# Designing a minibinder for ribosomal protein uS8

The target is uS8, an RNA-binding protein of the small ribosomal subunit.

Target sequence: MVNDPIGDMLAQIKNAYMAGKPVVAIPHSKMKEAVVRILAEEGYLASVAVKGEQVRKRLELTLRYEGSASALTDLKRKSKPGLRVYVGMSAIPSVVGGMGVAILSTPQGIMTGKQAKSRHIGGELLCEVW

The site centres on a loop and strand running from target P81 to V87, with target V2, N3, M31 and E124 nearby. The binder, an 80-residue helical protein, meets it mainly through its first and third helices.

Starting binder: DKEEKRILKEFNKKNNKLERKYRKLALKAKKEGDEEKLEKVLAEYREEVLKLGEKYGDAFLFTPEAFAEDEKERFLEEIQ

Predicted complex (target, then binder):
């Protein structure tokens, strides 16, 4: 049995947007938190709050809508269990012609593709969001 | 940057082969309920990932120990 916690979280966010929900709760992890904070900084979520303690610790994500339009159009899981994808700085993709965001896990932390390029580092390409 | 691309292609191939090998071993130990064997498999996986980080470190990793620990932690979450 092989889990993909990041992939599951991304699917939950997409499904929540498709259902028009105002908030979604995800079980907490450091990696999940780092990813969703980038999503919020890039405008794909309205806010991120950490709630609860220990085993009940969770991320409460407030979805962002502009009128009836979701802030998130789509997302694509890239590196996943069983098929890891590491890219160098020069191979970091431009998502939807620069209108979207690539999220990488690097030795210096989880960051956007633009941030990784500015630091001249590569890493594991987690997902693309637009 | 053809040299970087070649090195990362080699790394991706070796890393995925290593992960697939240890995933099979870890899932087998978990299915058998053998916690001691699972811990040994995780420790061996971490050591092999550390070797990859040391060999390929300058290409994209500066801290082989951090890479190995991060990969082991995520591997564990994925086989839960």
């Amino acid at each position: 049995m092989v889990n993909d916690p990041i992939g599951d979280m991304l699917a939950q966010i997409k499904n929540a947007y498709m259902a028009g929900k105002p908030v979604v709760a995800i079980p907490h992890s450091k990696m999940k938190e780092a990813v969703v904070r980038i999503l919020a900084e890039e405008g794909y979520l309205a806010s991120v709050a950490v709630k609860g303690e220990q085993v009940r610790k969770r991320l409460e994500l407030t979805l962002r809508y502009e009128g009836s339009a979701s802030a998130l159009t789509d997302l694509k899981r890239k590196s996943k269990p069983g098929l890891r994808v590491y890219v160098g700085m020069s191979a970091i993709p431009s998502v939807v012609g620069g209108m979207g965001v690539a999220i990488l896990s690097t030795p210096q932390g989880i960051m956007t593709g633009k941030q990784a390029k500015s630091r001249h580092i590569g890493g594991e390409l987690l997902c693309e969001v637009w | 940057d053809k040299e970087e691309k070649r090195i990362l292609k080699e790394f991706n191939k070796k890393n995925n082969k290593l992960e697939r090998k240890y995933r099979k071993l870890a899932l087998k130990a978990k299915k058998e309920g053998d916690e001691e064997k699972l811990e040994k498999v995780l420790a061996e996986y971490r050591e092999e990932v550390l070797k990859l980080g040391e060999k390929y470190g300058d290409a994209f990793l500066f801290t082989p120990e951090a890479f190995a620990e991060d990969e082991k932690e995520r591997f564990l979450e994925e086989i839960q």

All structures and changes in binding here come from computation, not experiment. Each candidate is compared with the parent, the best design so far.

## E to H at position 4, N to R at position 15

In the binder's first helix, E4 grazes target G88 to S90, and N15 grazes target R84 and Y86. What do these mutations do?

Prediction: The modelled interface deteriorates. The binder shifts, and R15 forms a salt bridge with target E124, but F11 and N12 lose contacts with target Y86. The new charge pair apparently cannot repay those losses.

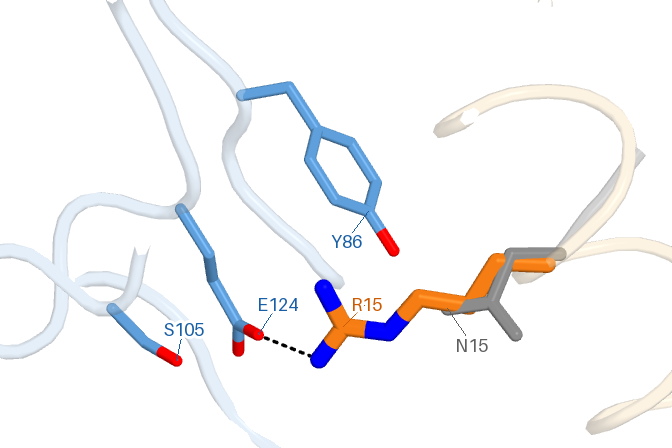
N to R at position 15 with target Y86, S105 and E124, the old binder overlaid on the new pose (old side chain gray, new orange, target blue). These views use one predicted model apiece and draw its polar contacts as dashes; the description keeps to bonds found in a majority of the models.

## R to Q at position 23, Q to L at position 80

R23, in the first helix, lies against target V2 and P81, while terminal Q80 brushes target N3. How does the candidate compare?

Prediction: It scores about level with the parent. Q23 keeps the contact with target V2, and binder R20 gains a hydrogen bond to the backbone of target G82. Neither original side chain seems essential.

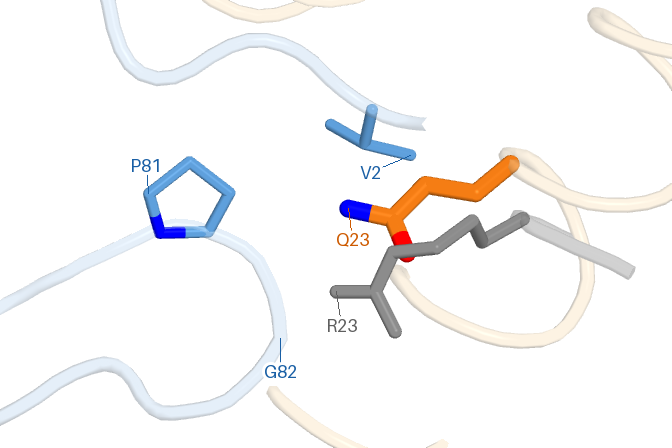
R to Q at position 23, with target V2, P81 and G82.

## D to L at position 1, E to K at position 4

D1 has no lasting target contact, and E4 only skims target G88 to S90. Does replacing both acids matter?

Prediction: The modelled interaction gets weaker, and the binder cannot be placed reliably. Lost negative charge may be responsible, but neither mutation can be singled out.

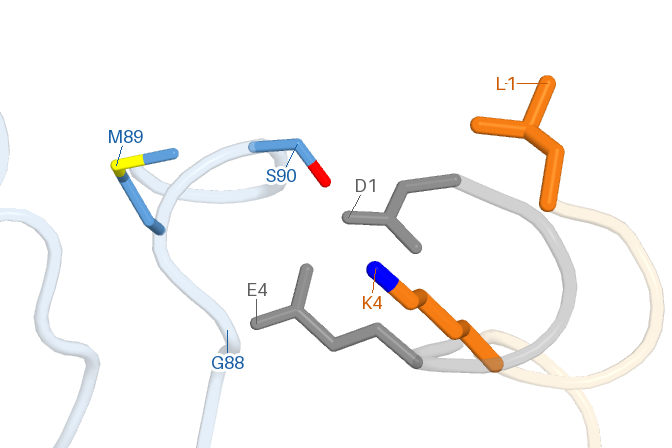
E to K at position 4 and D to L at position 1, with target G88, M89 and S90.

## F to Q at position 60

F60, in the second helix, rests on target Y86. What happens with a polar side chain here?

Prediction: The candidate scores below the parent. Q60 leaves target Y86 and only grazes target I121, suggesting that this spot prefers a nonpolar residue.

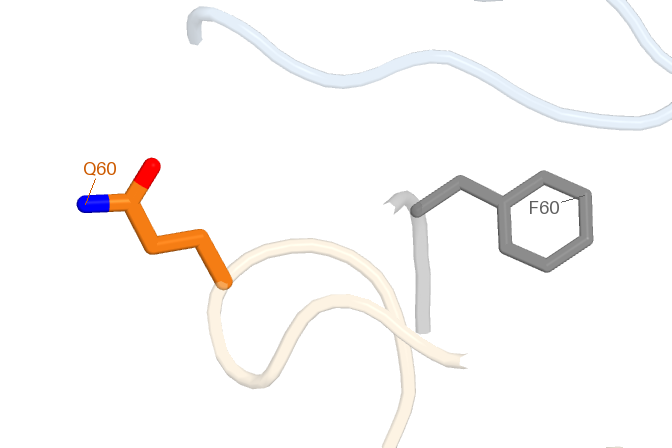
F to Q at position 60, the old binder overlaid on the new pose, with no target residue near enough to draw.

## L to F at position 8

L8, in the first helix, sits against target V87. How does an aromatic ring fare?

Prediction: The modelled interface improves greatly, and this candidate becomes the parent. F8 spans target Y86, V87 and G88, and binder E4 now hydrogen-bonds to the backbone of target S90. The broad ring probably covers the strand more fully than leucine, outweighing packing lost by binder F67 and R74.

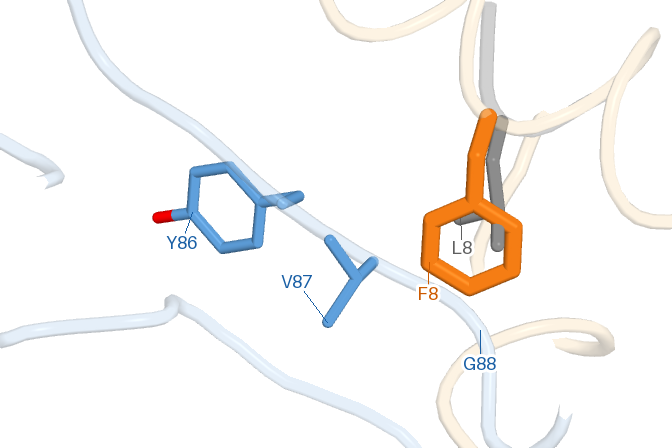
L to F at position 8, with target Y86, V87 and G88.

## L to G at position 61

L61, in a binder loop, lightly touches target P107 and I121. What follows from removing its side chain?

Prediction: The modelled interaction weakens. Binder F60 gains a backbone hydrogen bond to target G122, but E4 loses its bond to target S90. Glycine may loosen the loop in this setting.

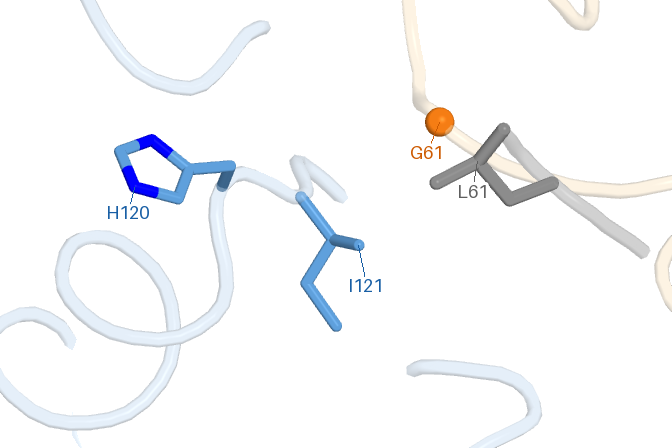
L to G at position 61, with target H120 and I121.

## F to R at position 11

F11, in the first helix, presses against target Y86. Can arginine take its place?

Prediction: The candidate scores far below the parent, with no dependable placement on the target. A flexible, charged side chain is probably a poor substitute for a ring against this tyrosine.

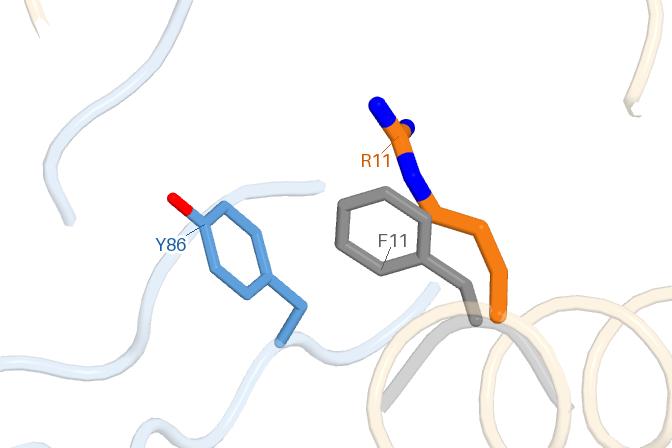
F to R at position 11 with target Y86, the candidate overlaid on the parent's pose.

## E to D at position 78

E78, in the third helix, contacts target P81, forms a salt bridge with target R84 and bonds backbone to backbone with target N3. What does a shorter acid do?

Prediction: The modelled interface deteriorates sharply. D78 keeps all these contacts, although binder E19 stops packing on target R84. The contacts do not explain so large a drop.

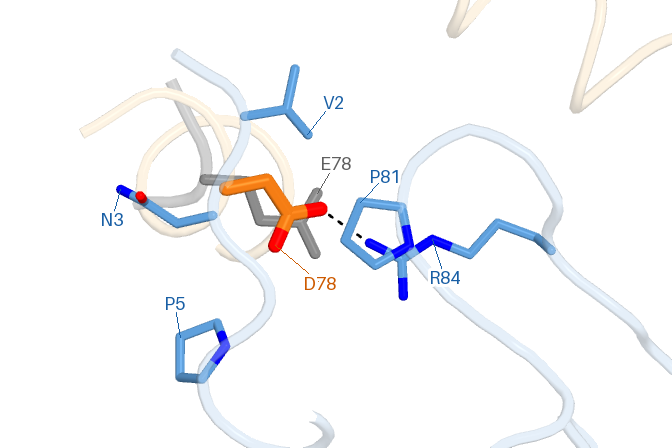
E to D at position 78, with target V2, N3, P5, P81 and R84.

## R to M at position 23, E to T at position 78

R23 touches target V2 and sits near the like charge of target R84, which E78 pairs with. What if both become neutral?

Prediction: The modelled interaction gets stronger, and both mutations carry forward. M23 and T78 both pack on target V2, T78 retains the contacts with target N3 and P81, and binder E71 takes up a salt bridge with target R84. Less repulsion and more nonpolar contact may both contribute.

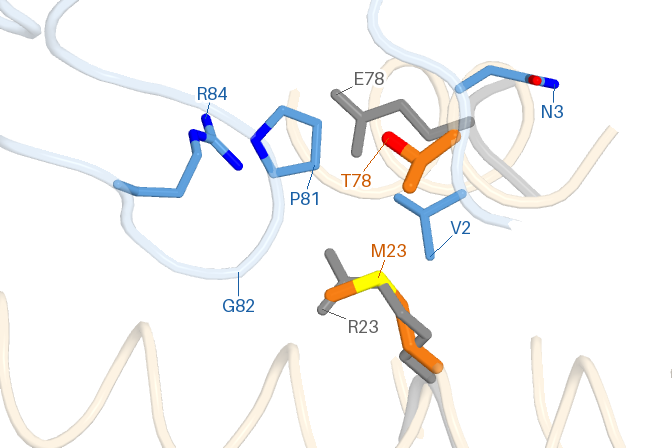
E to T at position 78 and R to M at position 23, with target V2, N3, P81, G82 and R84.

## L to G at position 61, with M23 and T78 present

L61 still just reaches target P107 and I121. How does glycine fare in this parent?

Prediction: It scores below the parent. Binder E71 loses its salt bridge with target R84, and E77 its backbone bond to target N3. The effect seems indirect, since both lie outside the mutated loop.

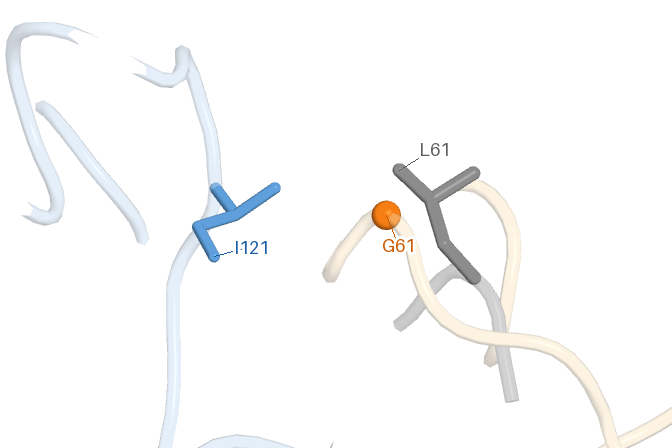
L to G at position 61, with target I121.

## K to E at position 14, F to I at position 60

K14, in the first helix, makes no steady target contact, whereas F60 lies on target Y86. What is the combined effect?

Prediction: The modelled interface improves, giving a new parent. I60 only brushes target P107, but binder L61 now packs on target I121 and F62 on target T106. The smaller nonpolar residue may let the loop settle, though E14 could help through overall charge without touching the target.

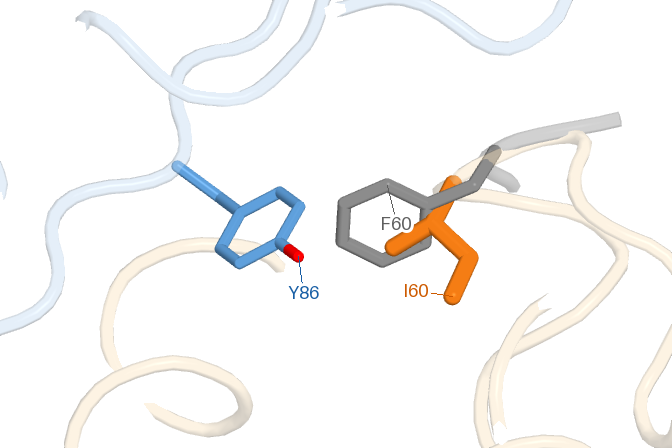
F to I at position 60, with target Y86.

## L to G at position 61, F to L at position 75

L61 now lies against target I121, and F75, in the third helix, has no regular target contact. How do smaller residues compare?

Prediction: The modelled interaction is essentially unchanged, and the parent stays. Binder R74 gains contacts with target R84 and Y86, while E71 loses its salt bridge. Gains and losses may cancel.

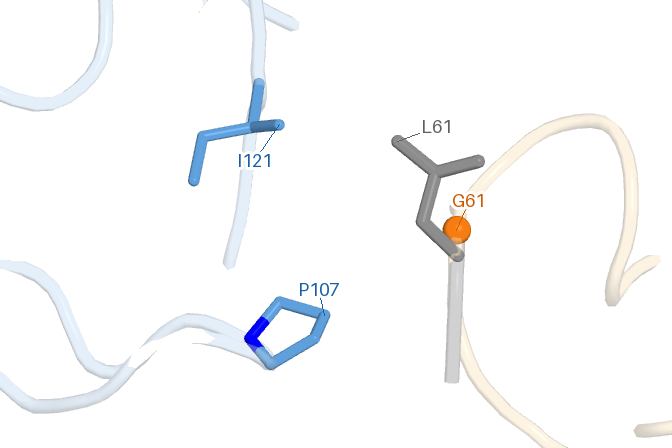
L to G at position 61, with target P107 and I121.

## G to E at position 57, L to G at position 61

G57, in the second helix, has no steady partner on the target, and L61 rests on target I121. What does this pairing do?

Prediction: The candidate scores above the parent and replaces it. E57 makes no lasting contact and G61 merely skims target P107, so contacts offer no explanation. Glutamate may steady the helix or supply useful charge, and glycine at 61 may be easier to tolerate beside I60 than F60.

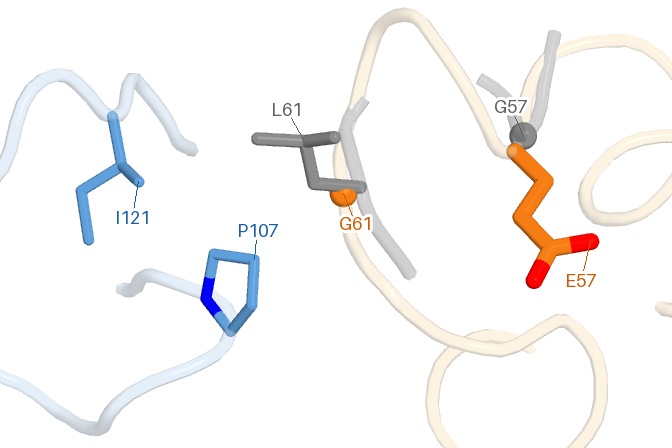
L to G at position 61 and G to E at position 57, with target P107 and I121.

## I to F at position 60, F to L at position 75

I60 grazes target P107, while F75 has no steady target contact. What happens when the ring returns to position 60?

Prediction: The modelled interaction gets much weaker. F60 regains target Y86, but binder F62 loses its packing on target T106. This fits the idea that a ring at 60 hinders the loop, although L75 may share responsibility.

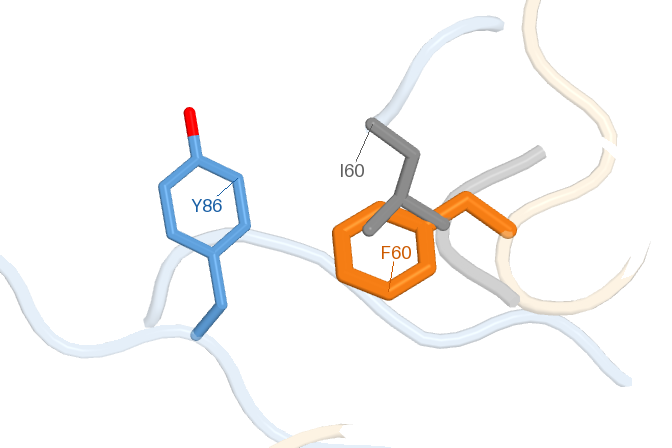
I to F at position 60, with target Y86.

## E to M at position 4, E to F at position 77

E4 packs on target G88 and hydrogen-bonds to target M89 and S90. E77, in the third helix, bonds through its backbone to target N3. How do nonpolar replacements fare?

Prediction: The modelled interface deteriorates greatly. M4 has no steady contact, F77 only brushes target N3 and P5, and binder E71 loses its salt bridge. Methionine cannot reproduce glutamate's hydrogen bonds, a likely cost, though the two mutations are not separated.

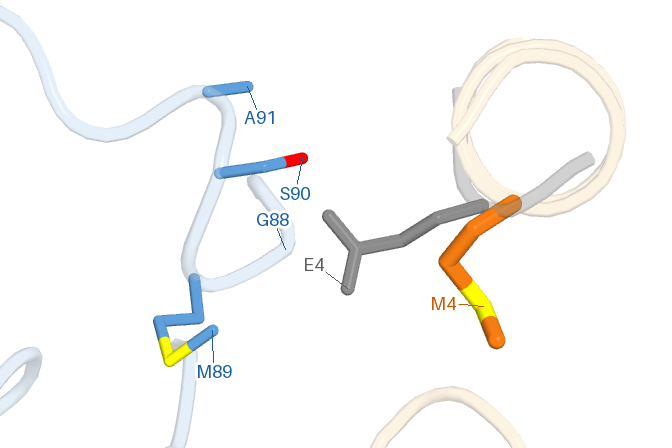
E to M at position 4, with target G88, M89, S90 and A91.

## Q to H at position 80

The backbone of Q80 hydrogen-bonds to target N3. Does histidine change anything?

Prediction: The candidate scores about the same, so the parent stays. H80 loses that bond, while binder M23 gains contact with target V2. As with leucine earlier, this terminal position seems tolerant.

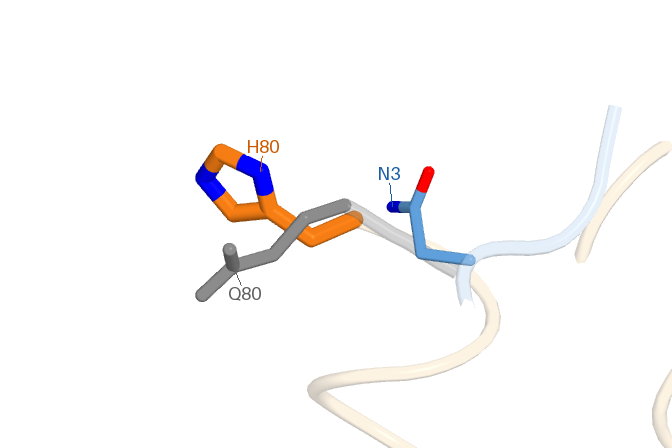
Q to H at position 80, with target N3.

## What the predictions favor

The best design carries F8, E14, M23, E57, I60, G61 and T78. It scores far above the start, with a confidently predicted interface.

Final binder: DKEEKRIFKEFNKENNKLERKYMKLALKAKKEGDEEKLEKVLAEYREEVLKLGEKYEDAIGFTPEAFAEDEKERFLETIQ

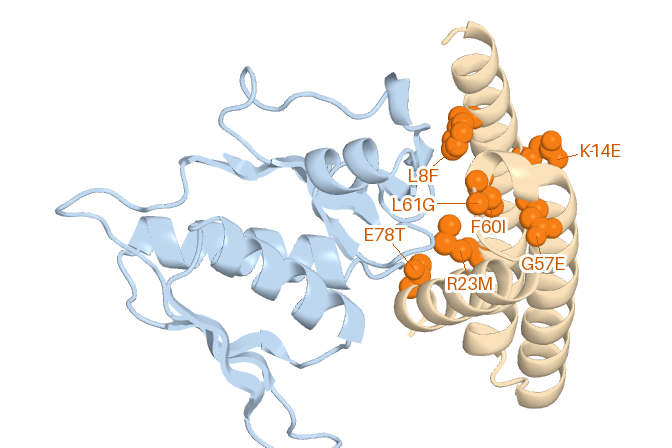
The final complex, target pale blue and binder pale orange, with mutated side chains as orange spheres.

The predictions favor aromatic cover for target Y86 to G88, from binder F8 and F11, with F67 alongside. Binder N12 and N16 supply amides that bond to the target backbone, and E4 supplies hydrogen-bond acceptors for target M89 and S90. Binder E19 and E71 pair with target R84, and R74 with target E124. Near target V2 and P81, neutral M23 and T78 are favored together. Isoleucine at 60 goes with packing of binder F62 on target T106 and P107.

The models disfavor arginine at 11, aspartate at 78, glutamine at 60 and glycine at 61 beside F60. Every candidate that replaces E4 also scores lower, though always with a second mutation present.